The target is a cytidylate kinase-like family protein from Eubacteriales.

Target sequence: MEKHKIITISRQYGSGGRIVGKLLAERLGIPFYDNELITLAAEKTGLSKECFINAEETSTSNLLLSLTTLTPSIDSYGLPLNEKIFLVQSQVIKEVAEKGSCVIVGRSADYVLSDMDNCINVYLQADLKDRVERAVNLYGLTDKNVEASVVKTDKRRASYYTYFTGLKWGKSENYDLILNTSRMELENIVDVIEKYVSLR

Starting minibinder sequence: GPAERERYYDRVLAILKAAVEADFQGDDERNAALRAEAEVLIDAMPARGHTTDDFARLFNDILEYRLSVEDRD

Predicted starting complex, target first:
Amino acid sequence: MEKHKIITISRQYGSGGRIVGKLLAERLGIPFYDNELITLAAEKTGLSKECFINAEETSTSNLLLSLTTLTPSIDSYGLPLNEKIFLVQSQVIKEVAEKGSCVIVGRSADYVLSDMDNCINVYLQADLKDRVERAVNLYGLTDKNVEASVVKTDKRRASYYTYFTGLKWGKSENYDLILNTSRMELENIVDVIEKYVSLR
Amino acid sequence: GPAERERYYDRVLAILKAAVEADFQGDDERNAALRAEAEVLIDAMPARGHTTDDFARLFNDILEYRLSVEDRD
Repeated sequence: MEKHKIITISRQYGSGGRIVGKLLAERLGIPFYDNELITLAAEKTGLSKECFINAEETSTSNLLLSLTTLTPSIDSYGLPLNEKIFLVQSQVIKEVAEKGSCVIVGRSADYVLSDMDNCINVYLQADLKDRVERAVNLYGLTDKNVEASVVKTDKRRASYYTYFTGLKWGKSENYDLILNTSRMELENIVDVIEKYVSLR
Repeated sequence: GPAERERYYDRVLAILKAAVEADFQGDDERNAALRAEAEVLIDAMPARGHTTDDFARLFNDILEYRLSVEDRD
């Protein structure tokens, strides 16, 4: 691989984007970042302690309960926490991207790194039927209305992204490469991305 | 005592994790019920001797769990 490239992966819920990102990182022999970014950010900044400094003036229960929604909510109780998390996340993302080549899944990394010229921004989508099937079979969704849950998760992702970036999530102009994972095996999706990376 | 505070902490954390899971499942009614139960228990924590360090720990534990569930996709 040519030197220092960052691959960011955004994805519709159930498209297999995390699987693709992990496989790509393994093939390229570079780090894969997902959940670790937020954990590292929280530890570095003392974010948890800052949130409770004036606990008597702040509803502690509201702050903790805001964490029980998987996609950040833009309601009045969750918004200040999510802004702090976003800022801390952004700093960690920039730091790991500066250190070397990596694959970063989600976390608005495409926007956070938008000033860098060595980023390859990928968006993965899939047919709703296939996304529902993956959610049931691999993610353990058991709700009677799995399709509605999948669509709702994507709406939450889109709202969060637009709030922080001003951009439309999934719009073709935001990405270097858009692939539909319903049309071929995920390993072949990785092949296409790997080839794009090699030519860029 | 310390042991009772730790069992109370564990109960609160378990309810918060269940609320995360309910949200992941799209079960908004169950999520709302679990959040209401957790709210009552969390509001009682200071009177039971829990400190800012306990709340910071709880925050980190539930954030870590939320992120692990988010990473399923």

All structures and binding effects described here are computed predictions, not measurements.

The first trial changes binder Val20 to Ile in helix 1, where the valine rests against target Thr68 and Leu70. Predicted affinity is essentially unchanged, so the starting design remains the baseline. Isoleucine keeps the Thr68 contact but not the one with Leu70, suggesting that an extra methyl group is tolerated without adding anything useful.

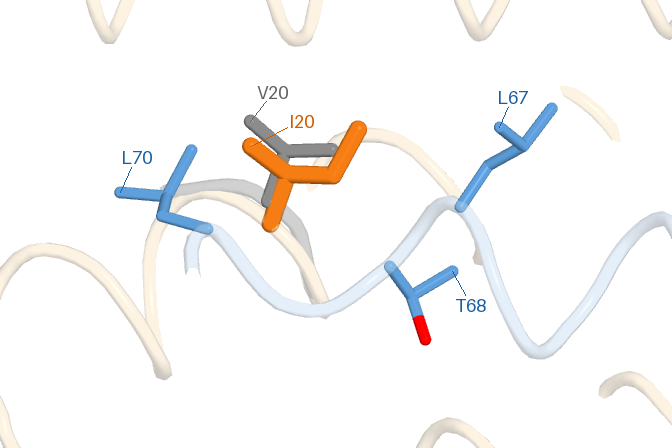
Binder Val20 to Ile, with the old side chain gray, the new one orange and target Leu67, Thr68 and Leu70 blue. Each close-up shows one of several predicted models, with close polar atoms joined by dashes; some don't hold up in repeat predictions, and the text doesn't count them.

Trial 2 combines Leu16 to Ala and Leu63 to Tyr. These binder leucines, in helices 1 and 3, touch target Thr68 and Leu67, respectively. The calculation disfavors the pair, and it is dropped. No reliable bound arrangement emerges, so lost packing at position 16 cannot be distinguished from crowding at 63.

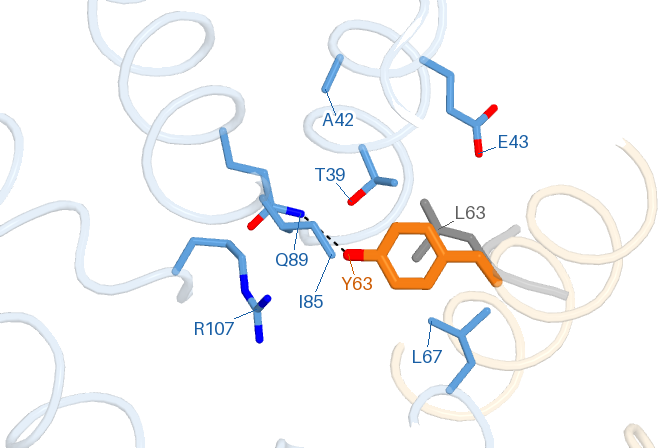
Binder Leu63 to Tyr, with target residues including Thr39, Leu67 and Ile85.

Trial 3 substitutes Arg72 to Phe in the binder's tail, where the arginine only grazes target Tyr139. This is predicted to destabilize the complex, and the arginine stays. The new ring lies against Tyr139 and its backbone hydrogen-bonds to target Tyr13, but binder Phe24 loses Tyr139 and binder Gln25 loses its bond to the target Gly140 backbone. The tail may be competing with helix 1 for the same surface.

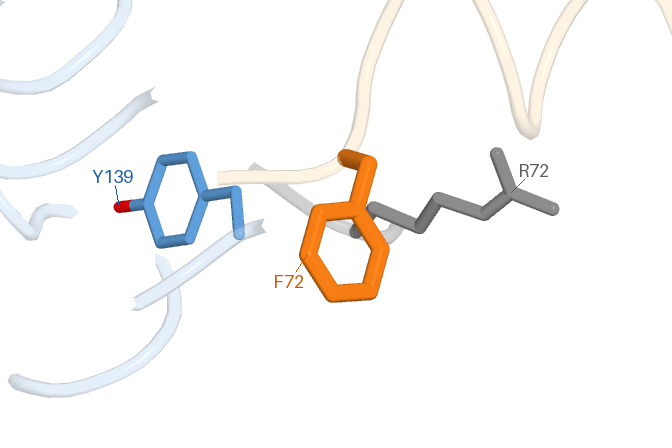
Binder Arg72 to Phe beside target Tyr139.

In trial 4, the substitution is binder Arg66 to Lys in helix 3. The arginine lies across target Leu67 and Leu70 and hydrogen-bonds to the Thr69 backbone. The change is expected to enhance affinity and enters the baseline. Lysine keeps both leucine contacts, without the hydrogen bond in this model, while binder Thr52 and Ala56 pick up target Phe52 and Lys49. A slimmer side chain may let the helix settle better, although the local contacts do not explain the gain.

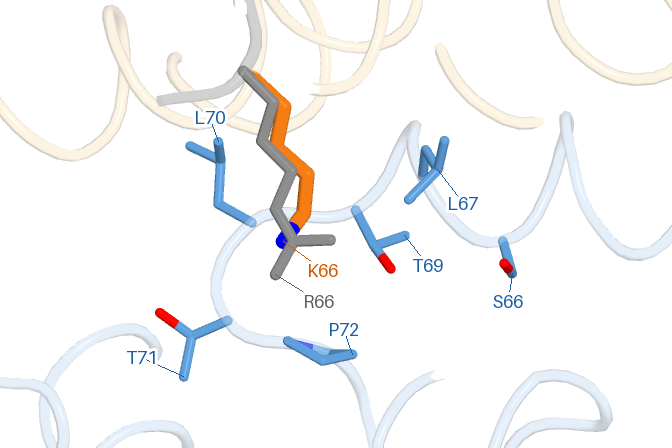
Binder Arg66 to Lys near target Leu67, Thr69 and Leu70.

Trial 5 takes binder Phe55 to Lys, replacing a helix 3 ring that contacts target Phe52 and Thr60. It is disfavored by the calculation and set aside. Lysine still reaches Phe52, hydrogen-bonds to Thr60 and forms a salt bridge with target Glu57, but binder Thr52 and Ala56 lose contacts. The polar interactions probably fail to repay the loss of aromatic packing.

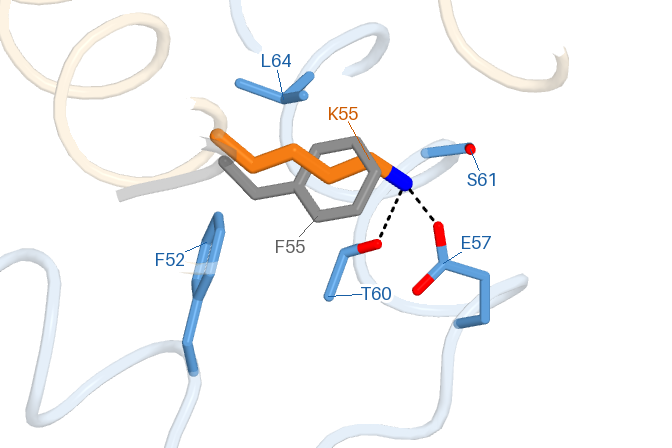
Binder Phe55 to Lys with target Phe52, Glu57 and Thr60.

Trial 6 changes binder Val69 to Tyr, late in helix 3, where valine sits against target Leu70. Affinity is expected to fall sharply, so valine is retained. Tyrosine finds no persistent partner, and binder Gln25 loses backbone partners at target Gly140 and Thr142. The ring seems too large for this spot and may shift the whole binder.

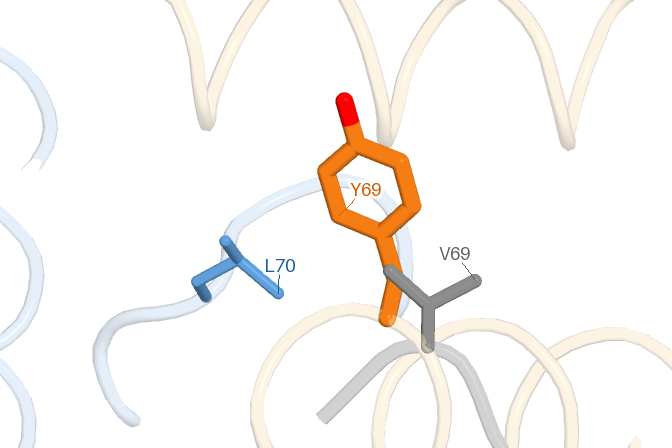
Binder Val69 to Tyr next to target Leu70.

Trial 7 pairs Arg35 to Leu with Lys66 to His. Binder Arg35, in helix 2, touches target Leu65 and hydrogen-bonds to its backbone and to Thr68 and Tyr77; binder Lys66 covers target Leu67 and Leu70. The pair is predicted to destabilize the complex severely and is discarded. With no dependable pose, lost hydrogen bonding and shorter reach are only plausible causes, and neither substitution can be singled out.

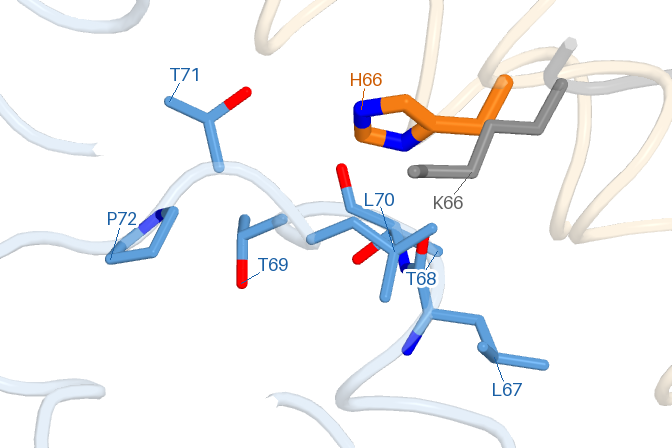
Binder Lys66 to His alongside target Leu67 through Pro72.

Trial 8 substitutes the binder's own Leu67 to Phe, at a helix 3 position that touches only target Asn35. The calculation favors it, and it joins the baseline. The ring keeps Asn35 and extends to target Thr39, Ile85, Gln89 and Arg107, apparently filling a recess that leucine leaves partly empty.

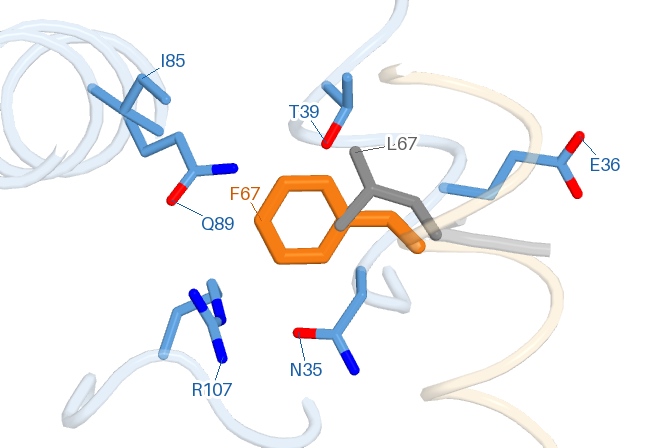
Binder Leu67 to Phe among target Asn35, Thr39, Ile85, Gln89 and Arg107.

Trial 9 changes binder Val20 to His; in the current baseline, this valine contacts just target Thr68. The substitution is expected to reduce affinity greatly and is not kept. Histidine touches target Thr68 and Leu70 and bonds to the Thr68 backbone, yet binder Phe24 and Gln25 lose contacts along target Tyr139 to Leu141. Unlike isoleucine, the polar ring may gain its local interactions by displacing helix 1.

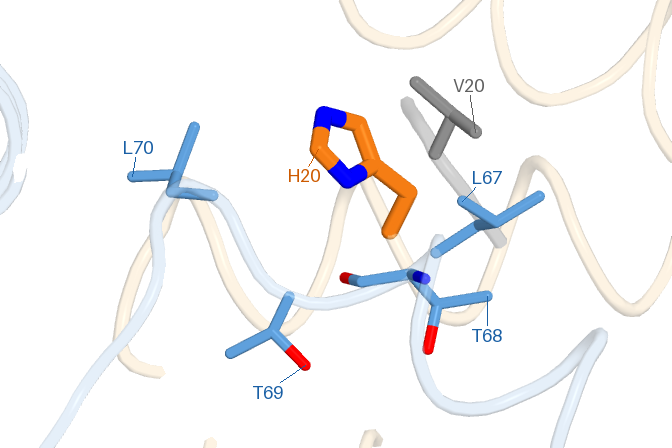
Binder Val20 to His beside target Leu67 through Leu70.

Trial 10 reverses a charge in helix 2, binder Glu39 to Lys, where glutamate leans on target Leu65. The predicted complex is less stable, leaving the baseline as it is. Lysine holds Leu65 and adds a hydrogen bond to target Ser61, while binder Phe24, Gln25 and Lys66 lose interactions farther away. Nothing local clearly accounts for the penalty.

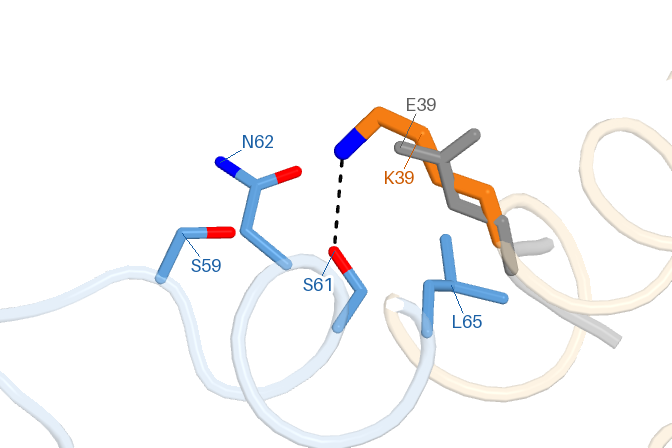
Binder Glu39 to Lys near target Ser61, Asn62 and Leu65.

Trial 11 makes Ala56 to Trp and Asn60 to Thr in binder helix 3. The alanine skims target Ser48 and Phe52, and the asparagine meets target Glu43. The calculation is indifferent, and neither is adopted. Tryptophan spreads over target Leu47, Ser48, Lys49 and Phe52, and threonine keeps Glu43, but binder Phe59 loses target Ser48 and Cys51. New packing may simply replace old.

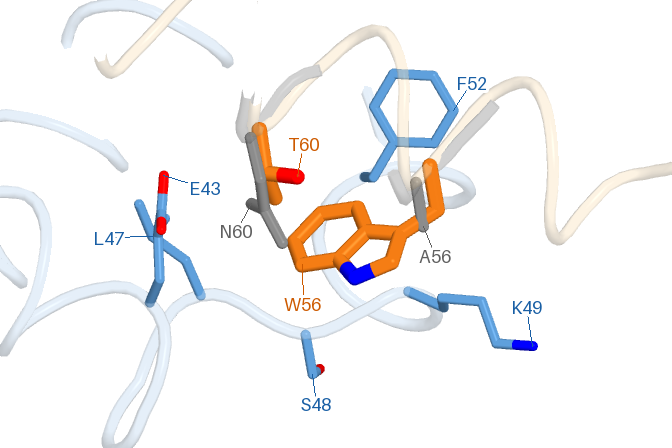
Binder Ala56 to Trp and Asn60 to Thr with target Glu43, Leu47, Ser48, Lys49 and Phe52.

Trial 12 takes binder Asp71 to His at the end of helix 3. The aspartate contacts target Arg18 and hydrogen-bonds to Asn35 and the Glu36 backbone, despite the nearby negative charges of target Asp34 and Glu36. Histidine is strongly disfavored by the calculation and is rejected. The binder can no longer be placed reliably, suggesting that the compact carboxylate's hydrogen bonds outweigh the repulsion.

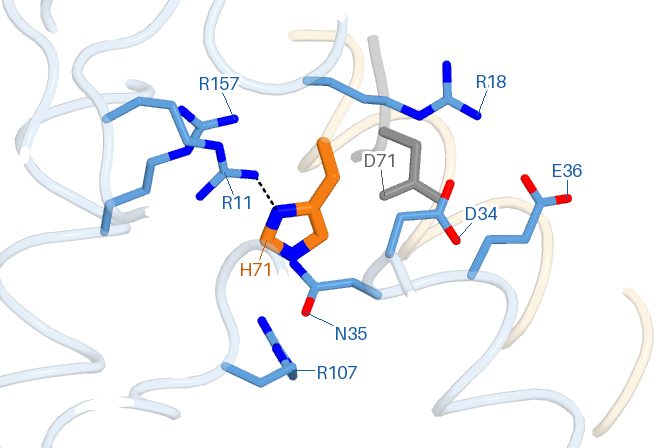
Binder Asp71 to His with target Arg18, Asp34, Asn35 and Glu36.

Trial 13 combines Arg35 to Val with Glu64 to His. Binder Arg35 now rests on target Leu65, while binder Glu64, in helix 3, touches target Leu40 and the like-charged Glu43. A large destabilization is predicted, and the baseline stands. Valine keeps Leu65 and histidine keeps Leu40, but binder Leu16 and Phe24 lose target Thr68 and Tyr139. Both trials removing Arg35 fare badly, hinting that its long polar side chain matters, though neither isolates it.

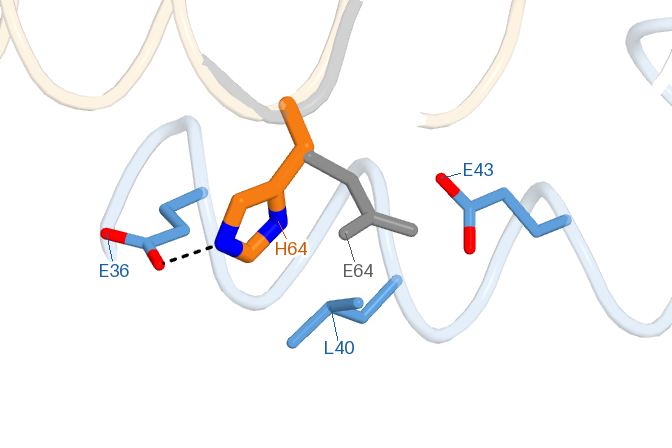
Binder Glu64 to His near target Glu36, Leu40 and Glu43.

Trial 14 pairs Phe24 to Tyr with Glu64 to Arg. Binder Phe24, in helix 1, nestles among target Leu70, Tyr139 and Leu141, and binder Glu64 still faces target Leu40 and Glu43. Together the substitutions are predicted to stabilize the complex, and both are carried forward. Tyrosine keeps the leucine contacts and hydrogen-bonds to target Tyr13 and the Tyr139 backbone. Arginine lies along target Glu36 and Leu40 and turns the Glu43 repulsion into a salt bridge. Either or both could supply the gain.

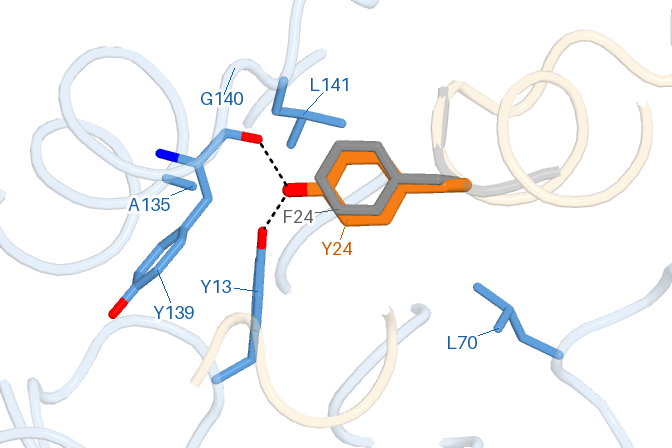
Binder Phe24 to Tyr among target Tyr13, Leu70, Tyr139 and Leu141.

Trial 15 changes binder Glu70 to Arg in helix 3. The glutamate forms salt bridges with target Arg156 and Arg157, touches Asn35 and bonds through its backbone to target Arg11 and Arg157. The reversal is expected to reduce affinity, so glutamate stays. Arginine makes no lasting target contact, probably because this basic patch repels it.

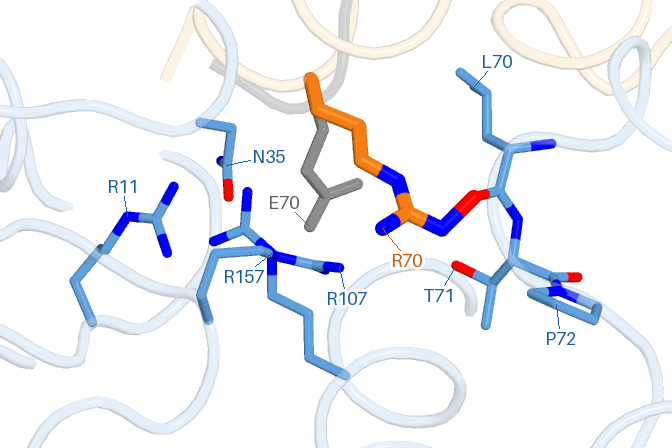
Binder Glu70 to Arg with target Arg11, Asn35, Arg107 and Arg157.

The best design overall comes from trial 14 and carries Phe24 to Tyr, Glu64 to Arg, Arg66 to Lys and Leu67 to Phe. The calculation favors it over the start by a wide margin.

Final sequence: GPAERERYYDRVLAILKAAVEADYQGDDERNAALRAEAEVLIDAMPARGHTTDDFARLFNDILRYKFSVEDRD

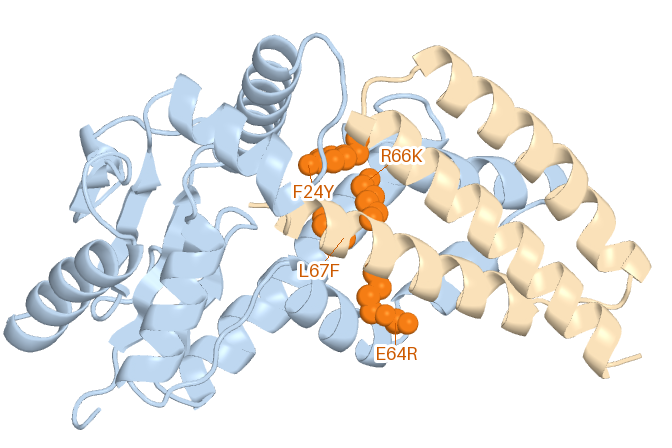
The final complex, with the target pale blue, the binder pale orange and side chains that differ from the start as orange spheres.

Against this target, the predictions favor a nonpolar binder face fitted to target Leu64 through Leu70, built from binder Leu16, Val20, Phe59, Leu63 and Val69. They prefer phenylalanine at binder positions 55 and 67, a modest aliphatic side chain at 20 and 69, and lysine over arginine at 66. Tyr24 and Arg64 are favored as a pair, offering a hydrogen-bonding ring near target Tyr13 and a positive charge opposite target Glu43. Binder Glu70 and Asp71 are best left acidic, and Arg35 is probably worth keeping.

The predictions discourage large rings at binder positions 20 and 69, phenylalanine at 72, and positive charge at 39, 55 and 70. They also suggest distrusting a new local contact when it loosens the hold of binder residues 24 and 25 on target Tyr139 through Thr142.